Scientist: The target is the excisionase-like protein from Edwardsiella tarda: MQKLLKLKEWNEQQPVKRCYGYILKAIKRGDIFPPPIKFGKEWCFEEKATYRMLTKRTSLMERINGETKKQRQ

The starting antibody Fv, numbered sequentially along each chain, is: VH: EVQLVESGGGLVKPGGSLKLSCAASGFTVSSYNMSWVRQTPEKRLEWVAMIVGGSSTTYYPDSVKGRFTISRDNAKNTLYLQMSSLRSEDTAMYYCARHTLFLIMDYWGQGTLVTVSA VL: DIQMTQSPASQSASLGESVTITCLASQTVGSQLAWYQQKPGKSPQLLIYAASTLADGVPSRFSGSGSGTKFSFKISSLQAEDFVSYYCQQLFDGPLTFGGGTKLEIK

In silico complex, binder last:
């Protein structure tokens, strides 16, 4: 069973809700699987899309540190 | 067994209208993203409509937007494509297809031929 | 819209040879690319998704590779039933566009 959810609807179904900026960065990093598709200005997610298995606590800290690291230049 | 059977194709003059049907069996149409894809006489494939599973959300390419409407009847387990303001370039074999993971199209019907000719 | 340029448009080859078909996307599509086979008089059938993953039941002589804008589809050790048409499709950004197709003909 394959349905598409808009970003807000998909986020509401996740165990931990995130802000738009976080989700957009996760999309760009490829942390969401299956990857969402863009229709016009809307991001559409498969209902079963989740953060990847490799995004457990250590990977989450790595993503946060990666953002700070890029800002340091 | 999953099956998709299109019908309603035929010969239509430019400016005319036609409604295609896609009868589905072996699955619930409203639970899946469903699309219409057409194949021109030159054998090019063009996606022309999608309806999102569990909602009324639809998407179209600019080439048919405003002229084509995808819909479904959940009680009849049937997908539709309402076409209006038809042009000669709309001449094609029209397939309905079911999407699965990654939006790939795992089941296609046999197609129904639409010919738009003066 | 993302345009998919598929080449060659036609290709002749002999049984047992290998062929490679290419699709170029006008913008990145990541790895969200599928390959379909279409036999004469039939609808397309999925062969490969996510650029390189074989669909269930597809023989291992079929393979796909690539990411971003350049994708390749290869058939090794051509069988008689492989001399049909092939299409790529991007599934990254709507509209969901197809390549122009490749007809494979036996020499």
């Amino acid at each position: 069973m394959q349905k598409l959810l808009k970003l807000k609807e998909w986020n509401e179904q996740q165990p931990v809700k995130r802000c738009y900026g976080y989700i957009l960065k996760a999309i760009k990093r490829g942390d969401i699987f299956p990857p969402p598709i863009k229709f016009g200005k809307e991001w559409c997610f498969e209902e079963k899309a989740t953060y990847r298995m490799l995004t457990k606590r250590t990977s989450l800290m790595e993503r946060i540190n990666g953002e700070t690291k890029k800002q340091r230049q | 067994e999953v099956q998709l059977v299109e019908s309603g194709g035929g010969l239509v003059k430019p400016g005319g209208s036609l409604k295609l049907s896609c009868a589905a069996s072996g699955f619930t149409v409203s639970s899946y993203n469903m699309s219409w894809v057409r194949q021109t006489p030159e054998k090019r494939l063009e996606w022309v409509a999608m309806i999102v599973g569990g909602s009324s959300t639809t998407y179209y390419p600019d080439s048919v937007k405003g002229r084509f409407t995808i819909s479904r009847d959940n009680a009849k387990n049937t997908l539709y494509l309402q076409m209006s303001s038809l042009r000669s370039e709309d001449t094609a074999m029209y397939y309905c297809a079911r999407h699965t993971l990654f939006l790939i199209m795992d089941y296609w019907g046999q197609g129904t031929l639409v010919t738009v000719s003066a | 819209d993302i345009q998919m340029t598929q080449s060659p448009a036609s290709q002749s080859a002999s049984l047992g040879e290998s062929v490679t078909i290419t699709c170029l996307a006008s913008q990145t599509v990541g790895s969200q690319l599928a390959w379909y086979q279409q036999k004469p008089g039939k609808s397309p059938q999925l062969l490969i998704y996510a650029a390189s993953t074989l669909a269930d039941g597809v023989p291992s002589r079929f393979s796909g590779s690539g990411s971003g804008t350049k994708f390749s589809f290869k058939i090794s050790s051509l069988q008689a039933e492989d001399f049909v048409s092939y299409y790529c499709q991007q599934l990254f950004d709507g509209p969901l566009t197809f390549g122009g197709g490749t007809k494979l003909e036996i020499k």

Colleague: Every structure and binding outcome here comes from calculation, not experiment.

Scientist: What does the heavy-chain replacement H:L103E do? In CDR-H3, H:Leu103 rests against the target's Leu4 and Ile37.

Colleague: Predicted binding is far weaker, and the variant cannot be placed reliably. Burying a charge against these hydrophobic residues is probably too costly.

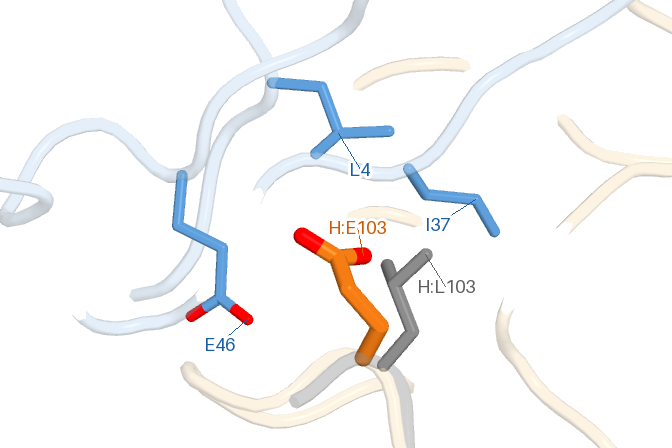
H:L103E overlaid on the earlier pose near Leu4, Ile37 and Glu46, with the old side chain gray, the new orange and target residues blue. In every panel, a dashed line is a polar contact in that particular model; the description keeps to bonds found in a majority of the models.

Scientist: And H:Y32W, in CDR-H1? The tyrosine only grazes target Gln2.

Colleague: It ranks about level. Tryptophan lies against target Met1 and Gln2, apparently to little benefit. The starting design remains the template, our best so far.

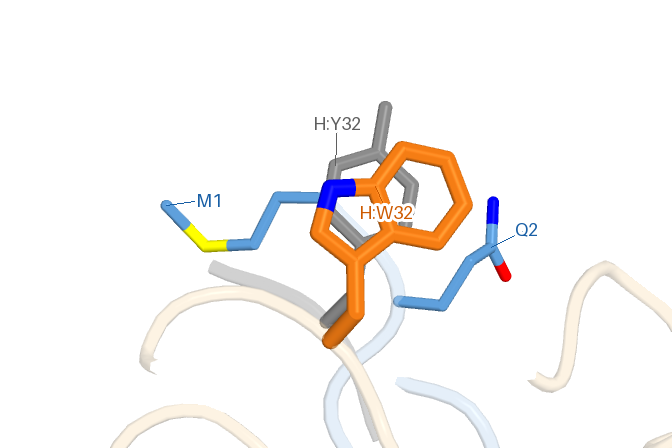
H:Y32W beside target Met1 and Gln2.

Scientist: H:Gly53, in CDR-H2, just brushes target Lys3. What about H:G53I?

Colleague: That comes out far behind in the prediction, with no dependable binding arrangement. A branched side chain may not fit, or the loop may need glycine's flexibility.

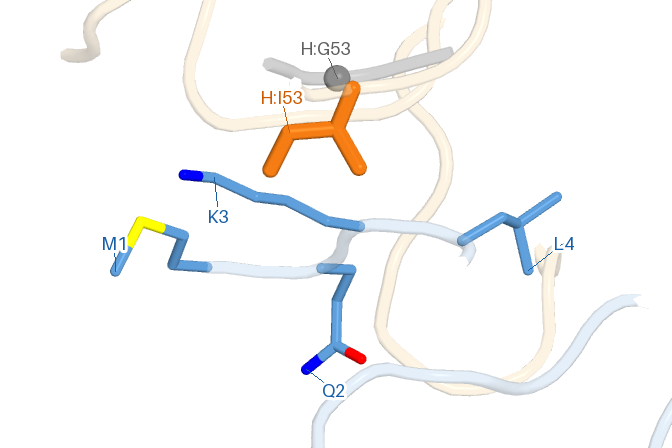
H:G53I overlaid on the earlier pose near target Met1, Gln2, Lys3 and Leu4.

Scientist: H:L101T changes a CDR-H3 leucine that contacts target Gln2 and Pro34. How does it fare?

Colleague: The calculation favors it, and it becomes the template. Threonine hydrogen-bonds to target Glu46 and Lys48, so a small polar group seems to suit these charged neighbors better.

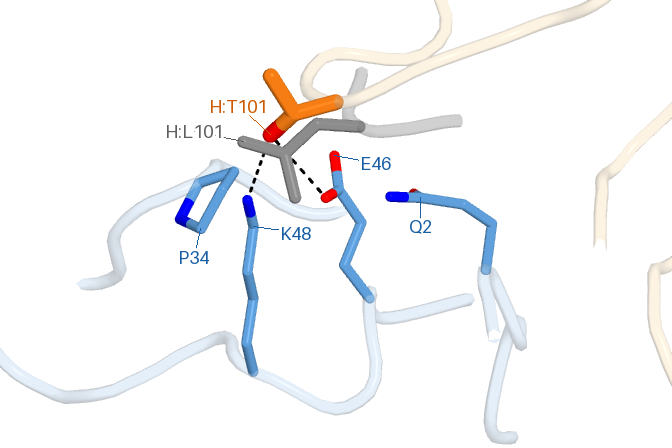
H:L101T with target Gln2, Pro34, Glu46 and Lys48.

Scientist: In the light chain's CDR-L3, L:Leu96 sits against target Phe39. What happens with L:L96F?

Colleague: It is expected to be a much weaker binder, and its placement is uncertain. The ring may be too bulky for the space beside Phe39.

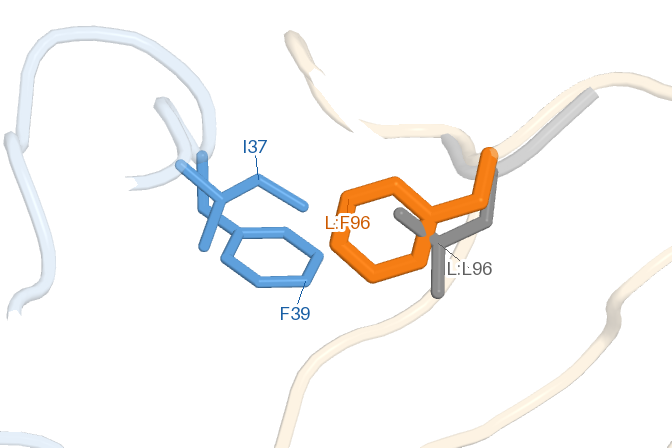
L:L96F overlaid on the earlier pose near target Ile37 and Phe39.

Scientist: And L:G94T, in the same loop? The glycine makes a backbone-to-backbone hydrogen bond with target Lys38.

Colleague: It ranks far lower, without a trustworthy modelled complex. Threonine's branching close to the backbone could disrupt that pairing with the target strand.

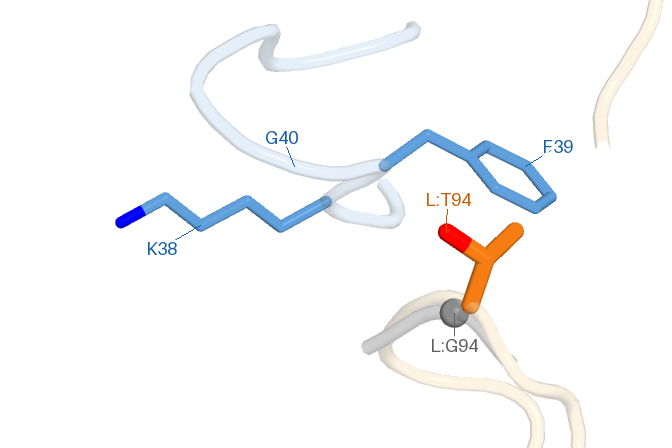
L:G94T overlaid on the earlier pose near target Lys38, Phe39 and Gly40.

Scientist: H:Asn33, in CDR-H1, hydrogen-bonds to the backbone of target Gln2 and touches Leu4. How about H:N33H?

Colleague: The calculation strongly disfavors it and finds no convincing fit. The larger ring probably cannot reproduce the amide's bonding geometry.

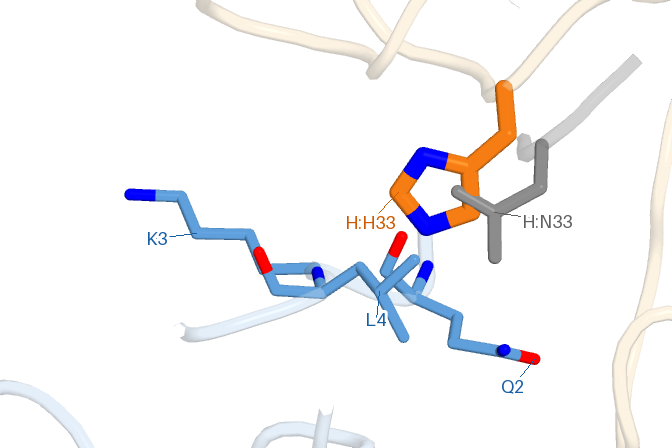
H:N33H with target Gln2, Lys3 and Leu4.

Scientist: What does H:T101W do, replacing the threonine bonded to target Glu46 and Lys48?

Colleague: Predicted binding is weaker, so threonine stays. Tryptophan leans on target Gln2, Pro34 and Lys48, and H:Leu103 gains a backbone hydrogen bond to Glu46. These apparently do not make up for threonine's lost bonds.

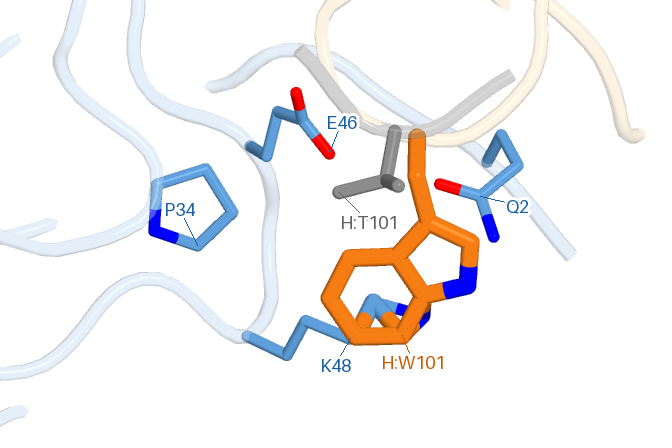
H:T101W with target Gln2, Pro34, Glu46 and Lys48.

Scientist: What about H:L103F, again replacing the leucine against target Leu4 and Ile37?

Colleague: This variant comes out ahead in the prediction and is the new template. Phenylalanine keeps the same partners and probably fills the hydrophobic space more completely.

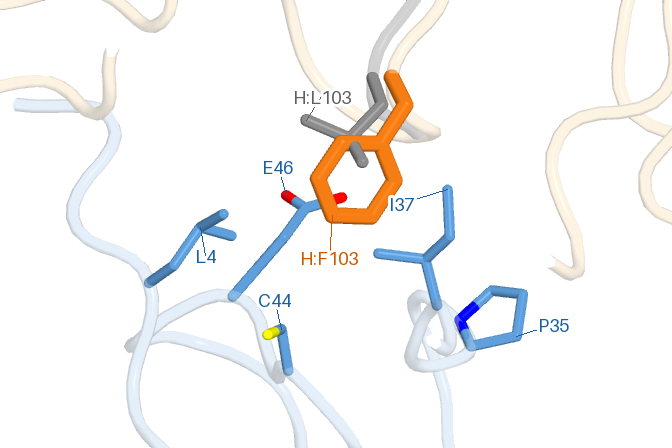
H:L103F with target Leu4, Pro35, Ile37, Cys44 and Glu46.

Scientist: And L:G94S, at the glycine paired with target Lys38's backbone?

Colleague: Predicted binding is essentially unchanged, so glycine stays. Serine preserves the pairing, touches target Phe39 and hydrogen-bonds to Gly40's backbone, while H:Ser31 loses contact with target Met1. An unbranched side chain seems to fit where threonine does not.

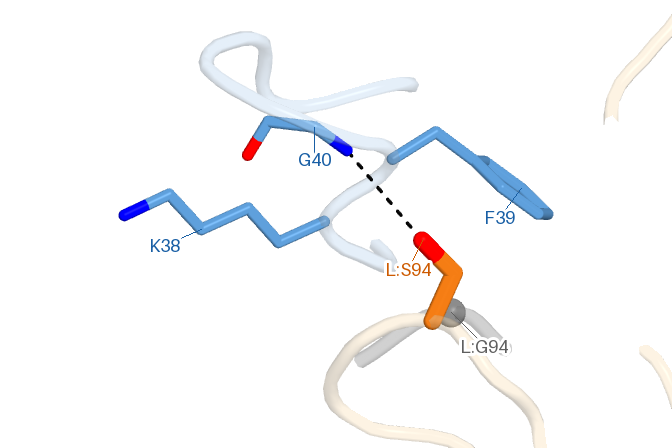
L:G94S with target Lys38, Phe39 and Gly40.

Scientist: L:Leu91, in CDR-L3, makes only marginal contact with target Ile37. How does L:L91V do?

Colleague: It ranks lower. Valine's contact is equally marginal, and H:Asn33 even gains hydrogen bonds to target Gln2, so the contacts do not explain the drop.

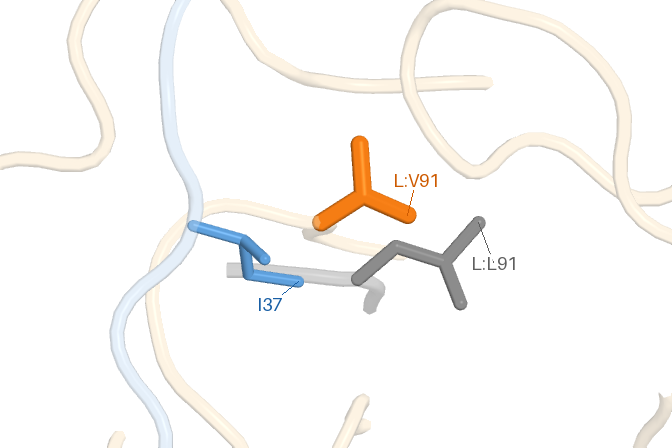
L:L91V beside target Ile37.

Scientist: H:F103Y adds a hydroxyl to the ring against target Leu4 and Ile37. What follows?

Colleague: The calculation disfavors it. Tyrosine keeps those contacts, reaches target Glu46 and hydrogen-bonds to Cys44's backbone. However, L:Gln32 loses its bond to target Pro36's backbone, and L:Phe92 loses contact with target Trp43. Accommodating the hydroxyl may shift the light chain.

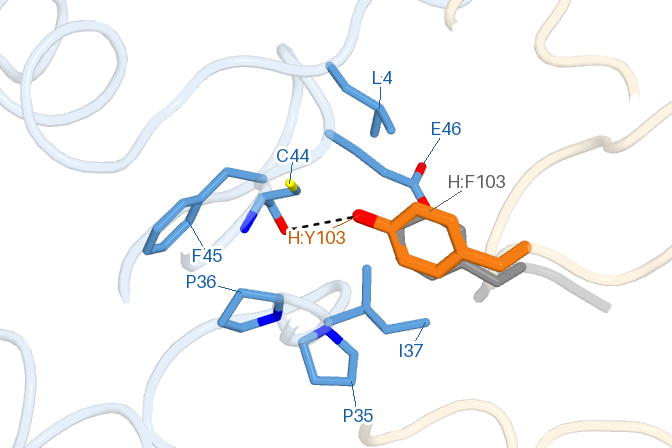
H:F103Y with target Leu4, Pro35, Ile37, Cys44 and Glu46.

Scientist: In CDR-H2, H:Tyr59 lies against target Phe39 and Cys44. What about H:Y59V?

Colleague: That variant falls far behind in the prediction. Valine still touches Phe39 but no longer reaches Cys44, suggesting that this site needs the long aromatic side chain's coverage.

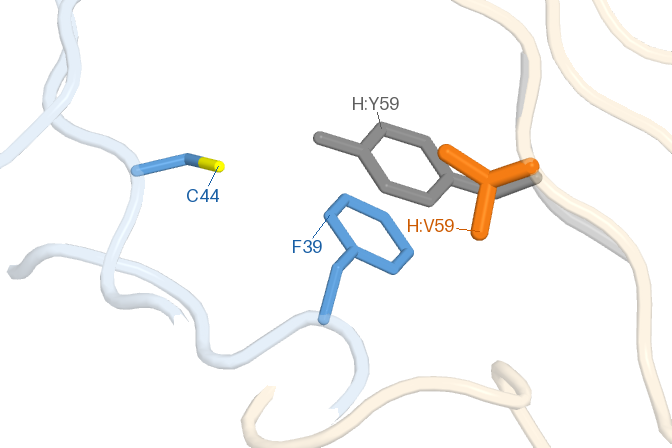
H:Y59V with target Phe39 and Cys44.

Scientist: L:Gly30, in CDR-L1, has no consistent contact with the target. What does L:G30I do?

Colleague: It is expected to be a stronger binder and takes over as the template. Isoleucine meets target Lys28 and Pro35, and L:Phe92 gains contact with target Ile27. The added nonpolar contact probably outweighs the loss of L:Gln32's bond to target Pro36's backbone.

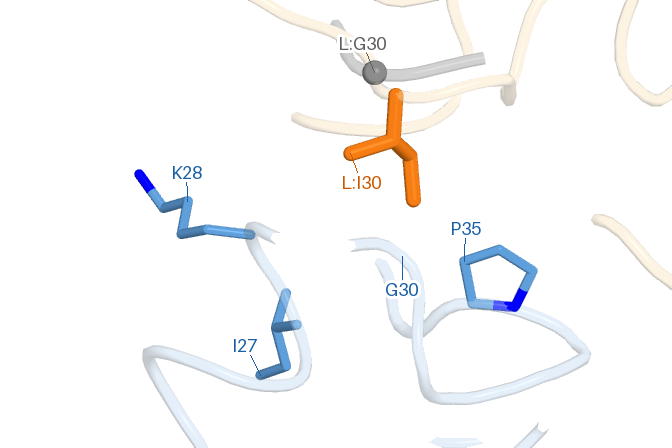
L:G30I with target Ile27, Lys28, Gly30 and Pro35.

Scientist: And H:F102V? This CDR-H3 phenylalanine covers target Phe33, Pro34 and Pro35, while its backbone hydrogen-bonds to Glu46.

Colleague: It ranks lower. Valine keeps the backbone bond but, of that patch, touches only Pro35. H:Asn33 and H:His99 gain hydrogen bonds to target Gln2, while H:Asn33 loses target Leu4 and L:Ile30 loses Pro35. Valine is probably too small to cover the target's rings.

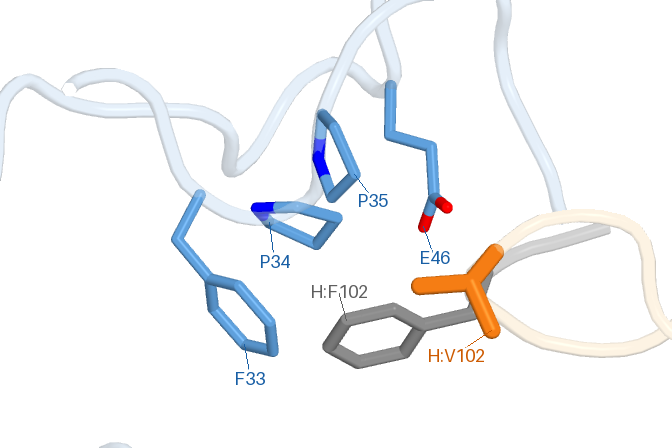
H:F102V with target Phe33, Pro34, Pro35 and Glu46.

Scientist: Which design is best overall?

Colleague: The one carrying H:L101T, H:L103F and L:G30I, whose predicted binding is far stronger than the starting design's: VH: EVQLVESGGGLVKPGGSLKLSCAASGFTVSSYNMSWVRQTPEKRLEWVAMIVGGSSTTYYPDSVKGRFTISRDNAKNTLYLQMSSLRSEDTAMYYCARHTTFFIMDYWGQGTLVTVSA VL: DIQMTQSPASQSASLGESVTITCLASQTVISQLAWYQQKPGKSPQLLIYAASTLADGVPSRFSGSGSGTKFSFKISSLQAEDFVSYYCQQLFDGPLTFGGGTKLEIK

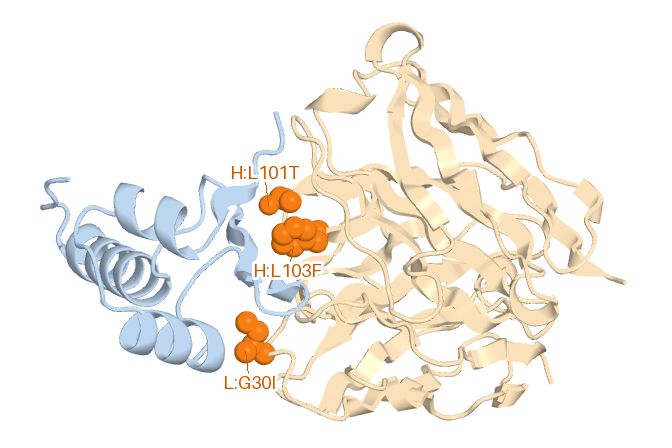
The final complex, with the target pale blue, the binder pale orange and the changed side chains as orange spheres.

Scientist: So what does this target want from a binder?

Colleague: The predictions favor nonpolar coverage with a few well-placed hydrogen bonds. That means phenylalanine at H:103 against target Leu4 and Ile37, phenylalanine at H:102 over Phe33, Pro34 and Pro35, and isoleucine at L:30 against Lys28 and Pro35. Target Phe39 is best served by keeping H:Tyr59 and L:Leu96, alongside H:Trp47 and H:Met50. Small, polar threonine suits H:101 beside target Glu46, and glycine or serine at L:94 preserves backbone pairing with Lys38.

The calculation disfavors a charge or hydroxyl at H:103, branching at L:94, and extra bulk at H:33, H:53, H:101 or L:96. It also disfavors shrinking H:Tyr59, H:Phe102 or L:Leu91 to valine. Added contacts alone do not guarantee stronger predicted binding.